# Editing a nanobody against archaeal prefoldin subunit alpha

The starting design is a nanobody modelled against a helical surface of archaeal prefoldin subunit alpha.

Target sequence: MSSQESGESLEEAVQNLQYMQQVYQNQYTTISREINAVMDYINELNAAKTSMEKFERIKNSNILSPIGSSIFISAKATEEAKVLVGVGGGYLIEKEIAKAIEYLSSRIEMHTKNMQELMKARSKAEDAMFEISTKLDKILKQA

Starting nanobody: DVQLQASGGGSVQAGGSLRLSCVASQNLLTMISTGWYRQVPGSQRERVALIEGQFKIYAGSVEGRFTISRDNAKNSIYLQMNNLKPEDSAVYYCRAGRGRNYWGQGTQVTVSS

Predicted structure:
Amino acid sequence: MSSQESGESLEEAVQNLQYMQQVYQNQYTTISREINAVMDYINELNAAKTSMEKFERIKNSNILSPIGSSIFISAKATEEAKVLVGVGGGYLIEKEIAKAIEYLSSRIEMHTKNMQELMKARSKAEDAMFEISTKLDKILKQA
Amino acid sequence: DVQLQASGGGSVQAGGSLRLSCVASQNLLTMISTGWYRQVPGSQRERVALIEGQFKIYAGSVEGRFTISRDNAKNSIYLQMNNLKPEDSAVYYCRAGRGRNYWGQGTQVTVSS
């Protein structure tokens, strides 16, 4: 309806902008939760990688081995330079320390790129909210 | 309210370097999507670089030439701009977010051929 544009109240325009701002606020909040989760996971991967790079500090030390449902068993790291690495789907694969470091580095890189894309998406939501806020300020000043 | 003070702009020949600084009135550690935007008259502000924790993102046009950094002790963020090009000429704004956008005053960067 072409007359809809000329017949719309200033109140309807404000309400539409406020609705859009809430939509972008929700996106911002959702993406921020995803960012925090990815950041925590990258920190876990980096911590594991750092431990493997310092293998001598791990040899013959007590470690906590997960057995599921947040239950851990105390174990002793052997002198062998091999570890069991979770590779998805519930599988563990035995790897040399050097290969485990390469695997972790690859996963860190993949999730870092994901983190960067999430940061870009959040910044777009923030930019949209800023533009809407500017439009609202102009309308309310004139009203 | 967070107040941001940007500085370090100026005029430089193409291929030159500049370092922008931004000092915040509040602790930047609690701010999200902290970084730099730029604007050419008649255009929308564009994201140049953002930093969050150890993670940094850059606009494609500046990647490899610009470096964002943060000094938490000085409550400051920086933008090191190397190998500047005339298309980098703009007003540069520092920015910080915490559900809201806080903007600094712009600092002009002019790169001549």
């Amino acid at each position: 309806m072409s007359s809809q544009e000329s017949g719309e109240s200033l109140e309807e325009a404000v309400q539409n902008l406020q609705y859009m701002q809430q939509v972008y606020q929700n996106q911002y909040t959702t993406i921020s939760r995803e960012i925090n989760a990815v950041m925590d996971y990258i920190n876990e991967l980096n911590a594991a990688k750092t431990s493997m790079e310092k293998f001598e500090r791990i040899k013959n030390s007590n470690i906590l081995s997960p057995i599921g449902s947040s239950i851990f068993i105390s174990a002793k790291a052997t002198e062998e330079a091999k570890v069991l690495v979770g590779v998805g789907g519930g599988y563990l694969i035995e790897k040399e320390i050097a290969k485990a470091i390469e695997y972790l580095s690859s996963r860190i890189e993949m999730h870092t790129k994901n983190m960067q894309e999430l940061m870009k998406a959040r910044s777009k939501a923030e930019d949209a909210m800023f533009e809407i806020s500017t439009k609202l300020d102009k309308i309310l000043k004139q009203a | 309210d967070v107040q941001l003070q940007a500085s370090g702009g100026g005029s430089v020949q193409a291929g030159g370097s500049l370092r922008l600084s931004c000092v915040a009135s509040q602790n930047l550690l609690t701010m999200i999507s902290t970084g730099w935007y730029r604007q050419v008259p008649g255009s929308q502000r564009e994201r140049v670089a953002l930093i969050e924790g150890q993670f940094k993102i850059y606009a494609g046009s500046v990647e490899g030439r610009f470096t964002i950094s943060r000094d938490n002790a000085k409550n400051s963020i920086y933008l090191q701009m190397n190998n500047l090009k005339p298309e980098d000429s703009a007003v540069y704004y520092c920015r910080a977010g915490r559900g809201r956008n806080y903007w600094g005053q712009g600092t002009q960067v002019t790169v001549s051929s």

All structures and effects on binding here come from a structure prediction model, so they are plausible guesses rather than measurements. Residues are numbered sequentially along each chain, not by an antibody scheme.

In the binder's CDR2, F55 rests against target M39, I42, T112, M115 and M119, I57 lies along Q116, M119 and K120, and E52 forms a salt bridge with R122. In CDR1, I32 touches target R122, and S33 hydrogen-bonds to R122 and E126. CDR3 meets target E126 through R95 and N101, while framework Y37, Q44 and W103 reach target D127, E131 and F130, respectively.

Each design edits the parent sequence, meaning the best one so far. Only advantageous edits carry forward.

## Design 1: F55->T

Threonine replaces the CDR2 ring resting on the target's methionine-rich patch. The edit is predicted to be tolerated, without gain. T55 touches target M115, Q116 and M119 but loses M39, I42 and T112. Binder E52 now leans on target M115 and M119, which may compensate.

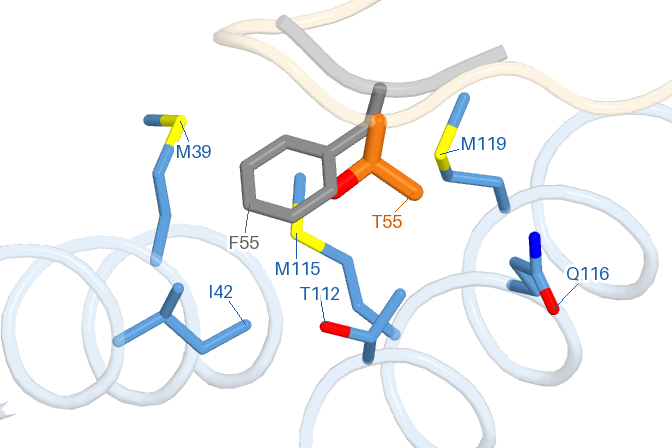
F55->T, with the old side chain gray, the new one orange, and target M39, I42, T112, M115, Q116 and M119 blue. Dashes in these pictures mark polar contacts in a single prediction; the text counts only contacts that most of the models share.

## Design 2: R98->K

Binder R98, in CDR3, has no lasting contact with the target. Lysine here is predicted to be neutral. It keeps the charge and likewise finds no partner, probably leaving the interface undisturbed.

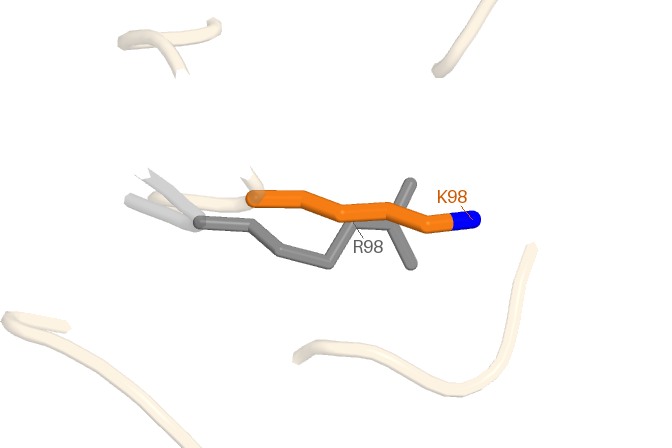
R98->K, with no target residue near enough to draw.

## Design 3: E52->V

Valine replaces the CDR2 glutamate paired with target R122. This is predicted to be severely damaging, and the nanobody has no reliable placement. Valine cannot form the salt bridge, suggesting that the charge pair helps anchor the complex.

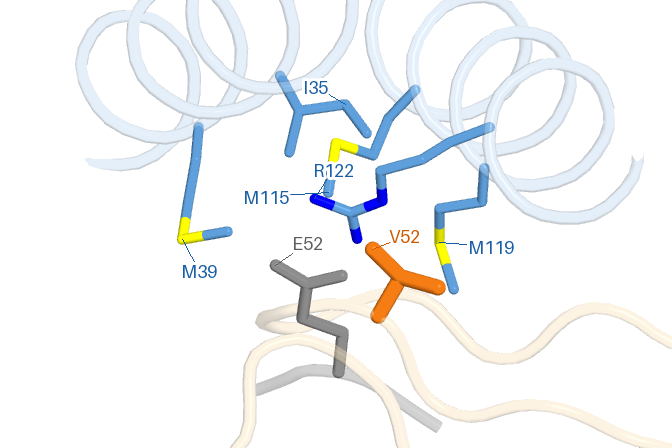
E52->V laid onto the parent's pose, near target I35, M39, M115, M119 and R122.

## Design 4: E52->I

The same partner of target R122 becomes isoleucine. Again the edit is predicted to be highly damaging, leaving the binding geometry uncertain. Extra hydrophobic surface apparently cannot replace the carboxylate, even with target methionines nearby.

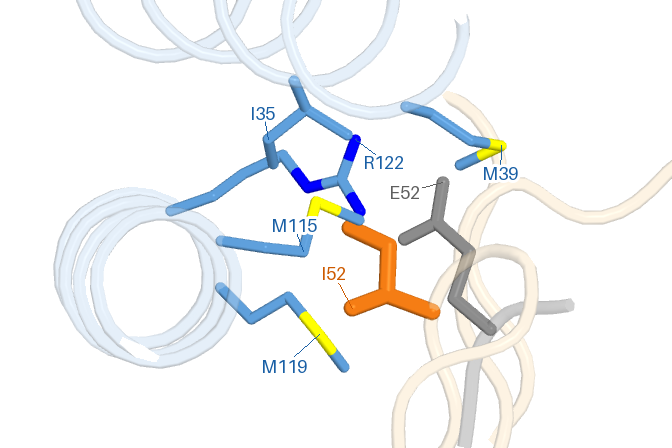
E52->I laid onto the parent's pose, near target I35, M39, M115, M119 and R122.

## Design 5: F55->Y

Tyrosine adds a hydroxyl to the binder ring touching target M39, I42, T112, M115 and M119. The predicted effect is very damaging. No trustworthy complex emerges, though the cost of burying a polar group in a mostly nonpolar patch is one possible cause.

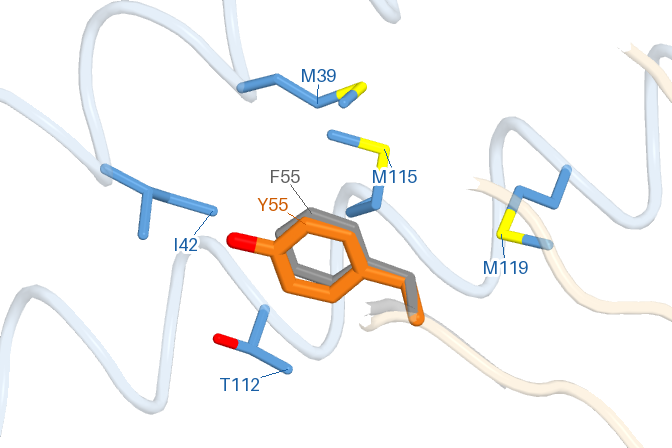
F55->Y among target M39, I42, T112, M115 and M119.

## Design 6: L50->I

CDR2 residue L50 only grazes target M119 and S123. Switching to isoleucine is predicted to be damaging. I50 grazes the same pair, and binder R47 gains contact with target S123 and a salt bridge to D127, but binder Y37 and R95 lose their packing against D127 and E126. Branching nearer the backbone may shift the fit.

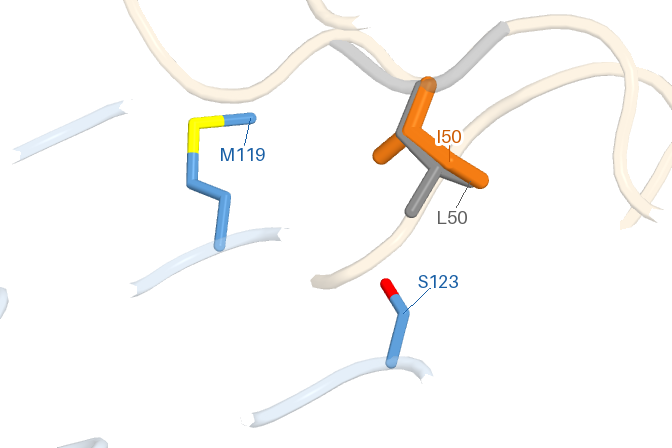
L50->I beside target M119 and S123.

## Design 7: I32->E

Glutamate replaces the CDR1 isoleucine lying against target R122. The edit is predicted to be advantageous and enters the parent sequence. E32 keeps that packing, adds a salt bridge to R122 and hydrogen-bonds to target Y28. An acid likely suits this spot because it can engage both polar side chains.

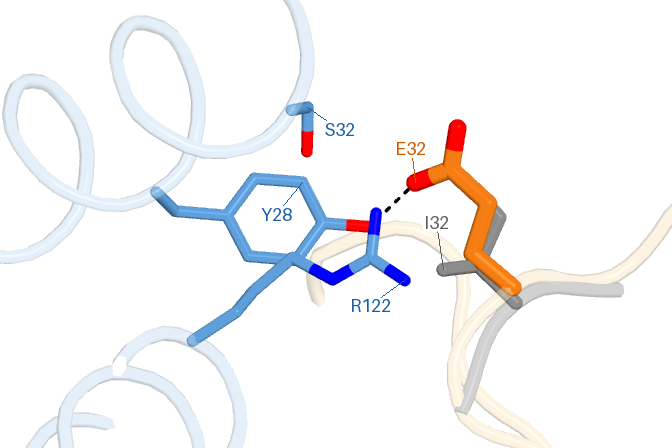
I32->E with target Y28, S32 and R122.

## Design 8: E52->A

Binder E52 now touches target M39 as well as pairing with R122. Trimming it to alanine is predicted to be severely damaging, with no dependable docking. Binder E32 apparently cannot stand in for it, despite engaging the same arginine.

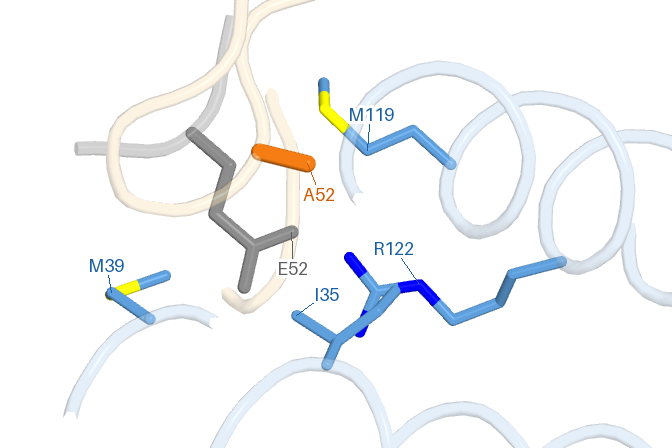
E52->A laid onto the parent's pose, near target I35, M39, M119 and R122.

## Design 9: I57->H

In CDR2, I57 spans target Q116, M119 and K120. Histidine is predicted to be strongly damaging. It retains only K120, so a flat, polar ring probably fits this helix less well than an aliphatic chain. New contacts from binder R47 to target S123 and D127 do not rescue the design.

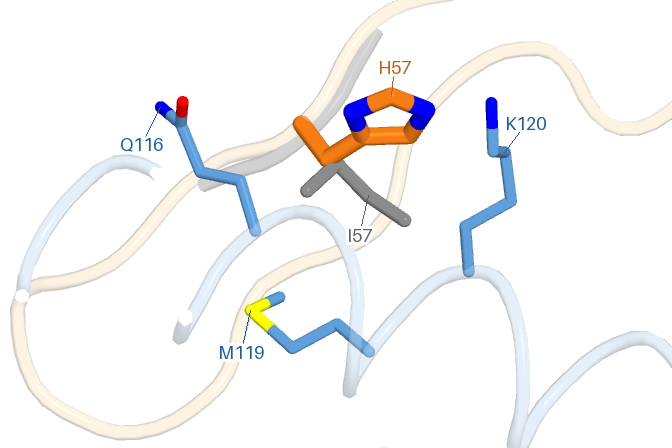
I57->H alongside target Q116, M119 and K120.

## Design 10: E52->N

Asparagine replaces the binder glutamate contacting target M39 and R122. The prediction is a heavily damaging edit, with the nanobody's position unresolved. Polarity alone seems insufficient, since asparagine lacks both the charge and the reach of glutamate.

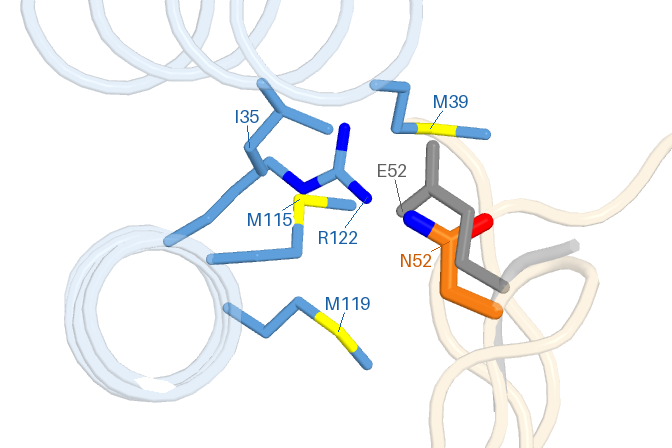
E52->N near target I35, M39, M115, M119 and R122.

## Design 11: S33->I

CDR1 residue S33 hydrogen-bonds to target R122 and E126. Isoleucine in its place is predicted to be damaging. I33 makes no persistent contact, binder E32 loses its polar bonds to target Y28 and R122, and binder Y37 loses its hydrogen bond to D127. The added bulk may displace this network, outweighing new packing by binder L50 and E52.

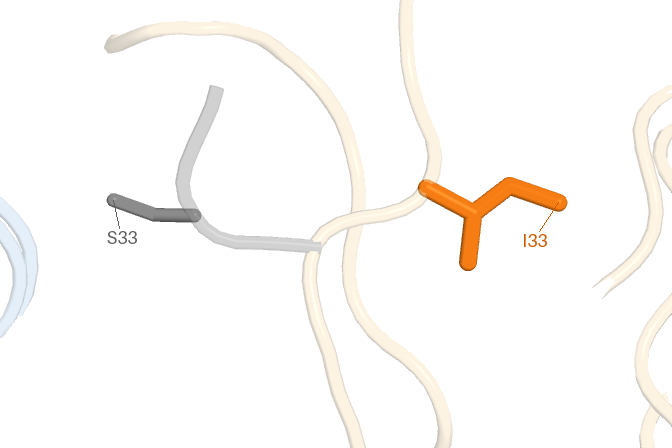
S33->I, with the old binder laid onto the new pose and no target residue near enough to draw.

## Design 12: G99->L

Binder G99, in CDR3, just brushes target E126. Leucine is predicted to be tolerated, and the parent sequence stands. L99 reaches target Q25 and Y28, while new hydrogen bonds join binder E32 to target S32 and the binder's R98 backbone to Y28. These contacts do not explain the lack of benefit.

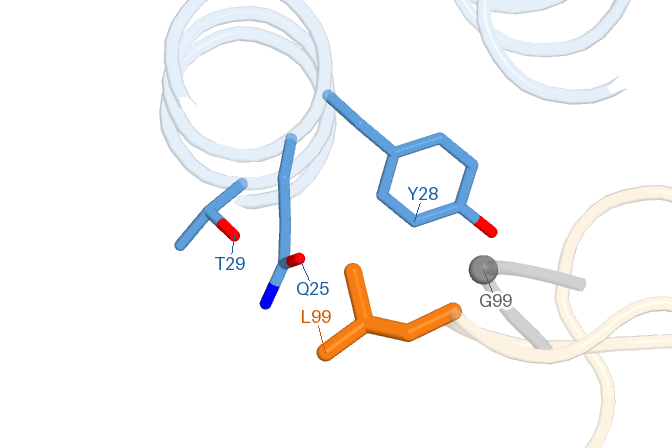
G99->L with target Q25, Y28 and T29.

## Design 13: F55->Y

This edit returns in the parent sequence carrying E32, where F55 touches target M39, I42, T112 and M115. It is predicted to be damaging. Y55 keeps all those partners, so lost contacts are no explanation, and the hydroxyl may again be poorly accommodated.

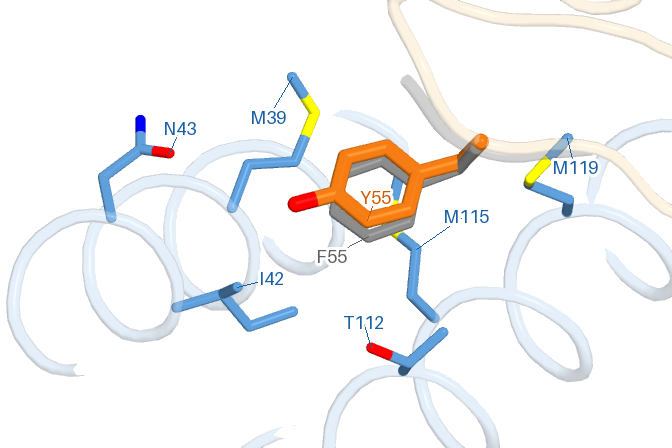
F55->Y among target M39, I42, N43, T112, M115 and M119.

## Design 14: F55->L

Leucine replaces the same binder ring against target M39, I42, T112 and M115. A severely damaging effect is predicted, with no convincing bound arrangement. Shape may matter more than hydrophobicity, although threonine's earlier tolerance shows that a ring is not always required.

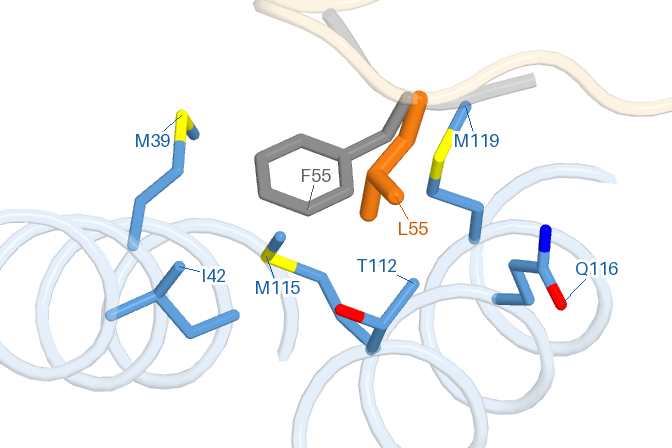
F55->L among target M39, I42, T112, M115, Q116 and M119.

## Design 15: N101->I

CDR3 residue N101 hydrogen-bonds to the backbone of target E126 and touches F130. Isoleucine is predicted to be advantageous and joins E32 in the parent sequence. I101 lies against E126, perhaps favoring its nonpolar carbons. The contacts explain this only partly, since binder E52 and R95 lose some packing and E32 now sits near the like charge of target E126.

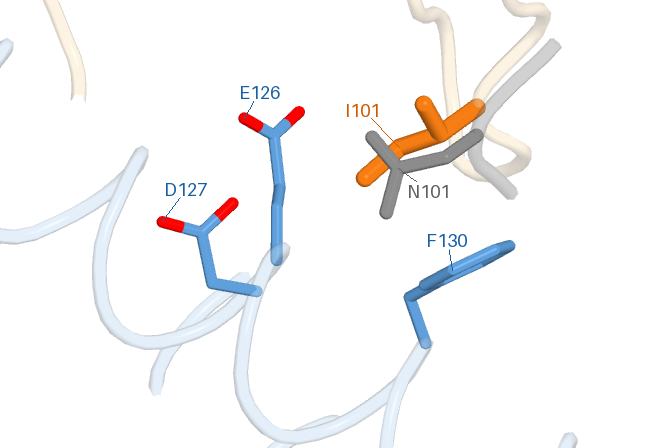
N101->I beside target E126, D127 and F130.

## Design 16: E32->G

Binder E32 bonds to target Y28 and R122 but lies close to the negative E126. Removing its side chain is predicted to be neutral, so E32 stays. G32 holds no stable contact, binder S33 switches its hydrogen bond from target E126 to R122, and binder R95 regains packing on E126. Relief of repulsion may offset the lost bonds.

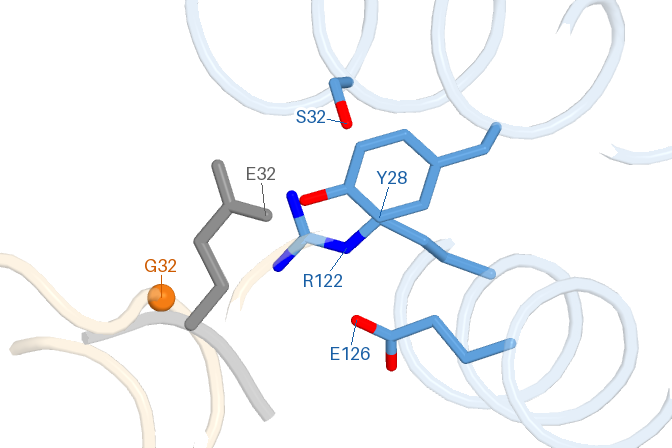
E32->G with target Y28, S32, R122 and E126.

## Design 17: G97->S

Serine replaces a CDR3 glycine with no regular target partner. This edit is predicted to be advantageous and is kept. S97 and the backbone of binder G99 both hydrogen-bond to target E126, while binder S33 gives up its bond there and E32 gains packing on target Y28. The small hydroxyl plausibly helps organize the loop around the target's acid.

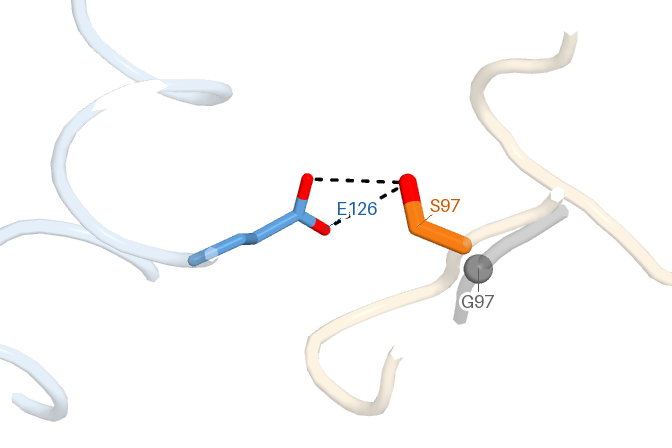
G97->S next to target E126.

## The design with I32->E, G97->S and N101->I

Design 17 is the best overall, with a confidently modelled interface and a large predicted advantage over the start.

Final nanobody: DVQLQASGGGSVQAGGSLRLSCVASQNLLTMESTGWYRQVPGSQRERVALIEGQFKIYAGSVEGRFTISRDNAKNSIYLQMNNLKPEDSAVYYCRASRGRIYWGQGTQVTVSS

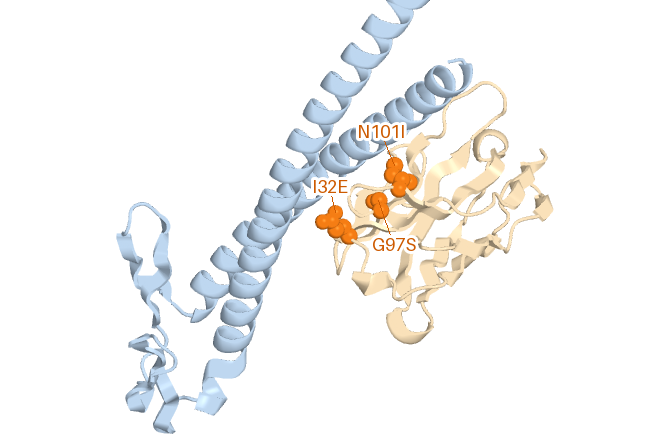
The final complex, with the target pale blue, the binder pale orange, and the side chains from I32->E, G97->S and N101->I as orange spheres.

The predictions favor acidic side chains facing target R122. Binder E52 is the clearest requirement, as valine, isoleucine, alanine and asparagine are all severely damaging. Glutamate at binder position 32 improves on isoleucine, though glycine does about as well once I101 is present.

Around the target's methionines, the predictions favor well-fitted nonpolar groups, namely binder F55 and I57. Around target E126 and D127, they favor binder R95 for charge pairing and S97, Y37 and the G99 backbone for hydrogen bonds, with hydrophobic I101 and W103 covering target F130. Of these, Y37, R95 and W103 are untested by edits.

The binder edits to avoid are removal of the acid at 52, tyrosine or leucine at 55, histidine at 57, and isoleucine at 33 or 50. Extra contacts alone, as with L99, do not guarantee better predicted binding.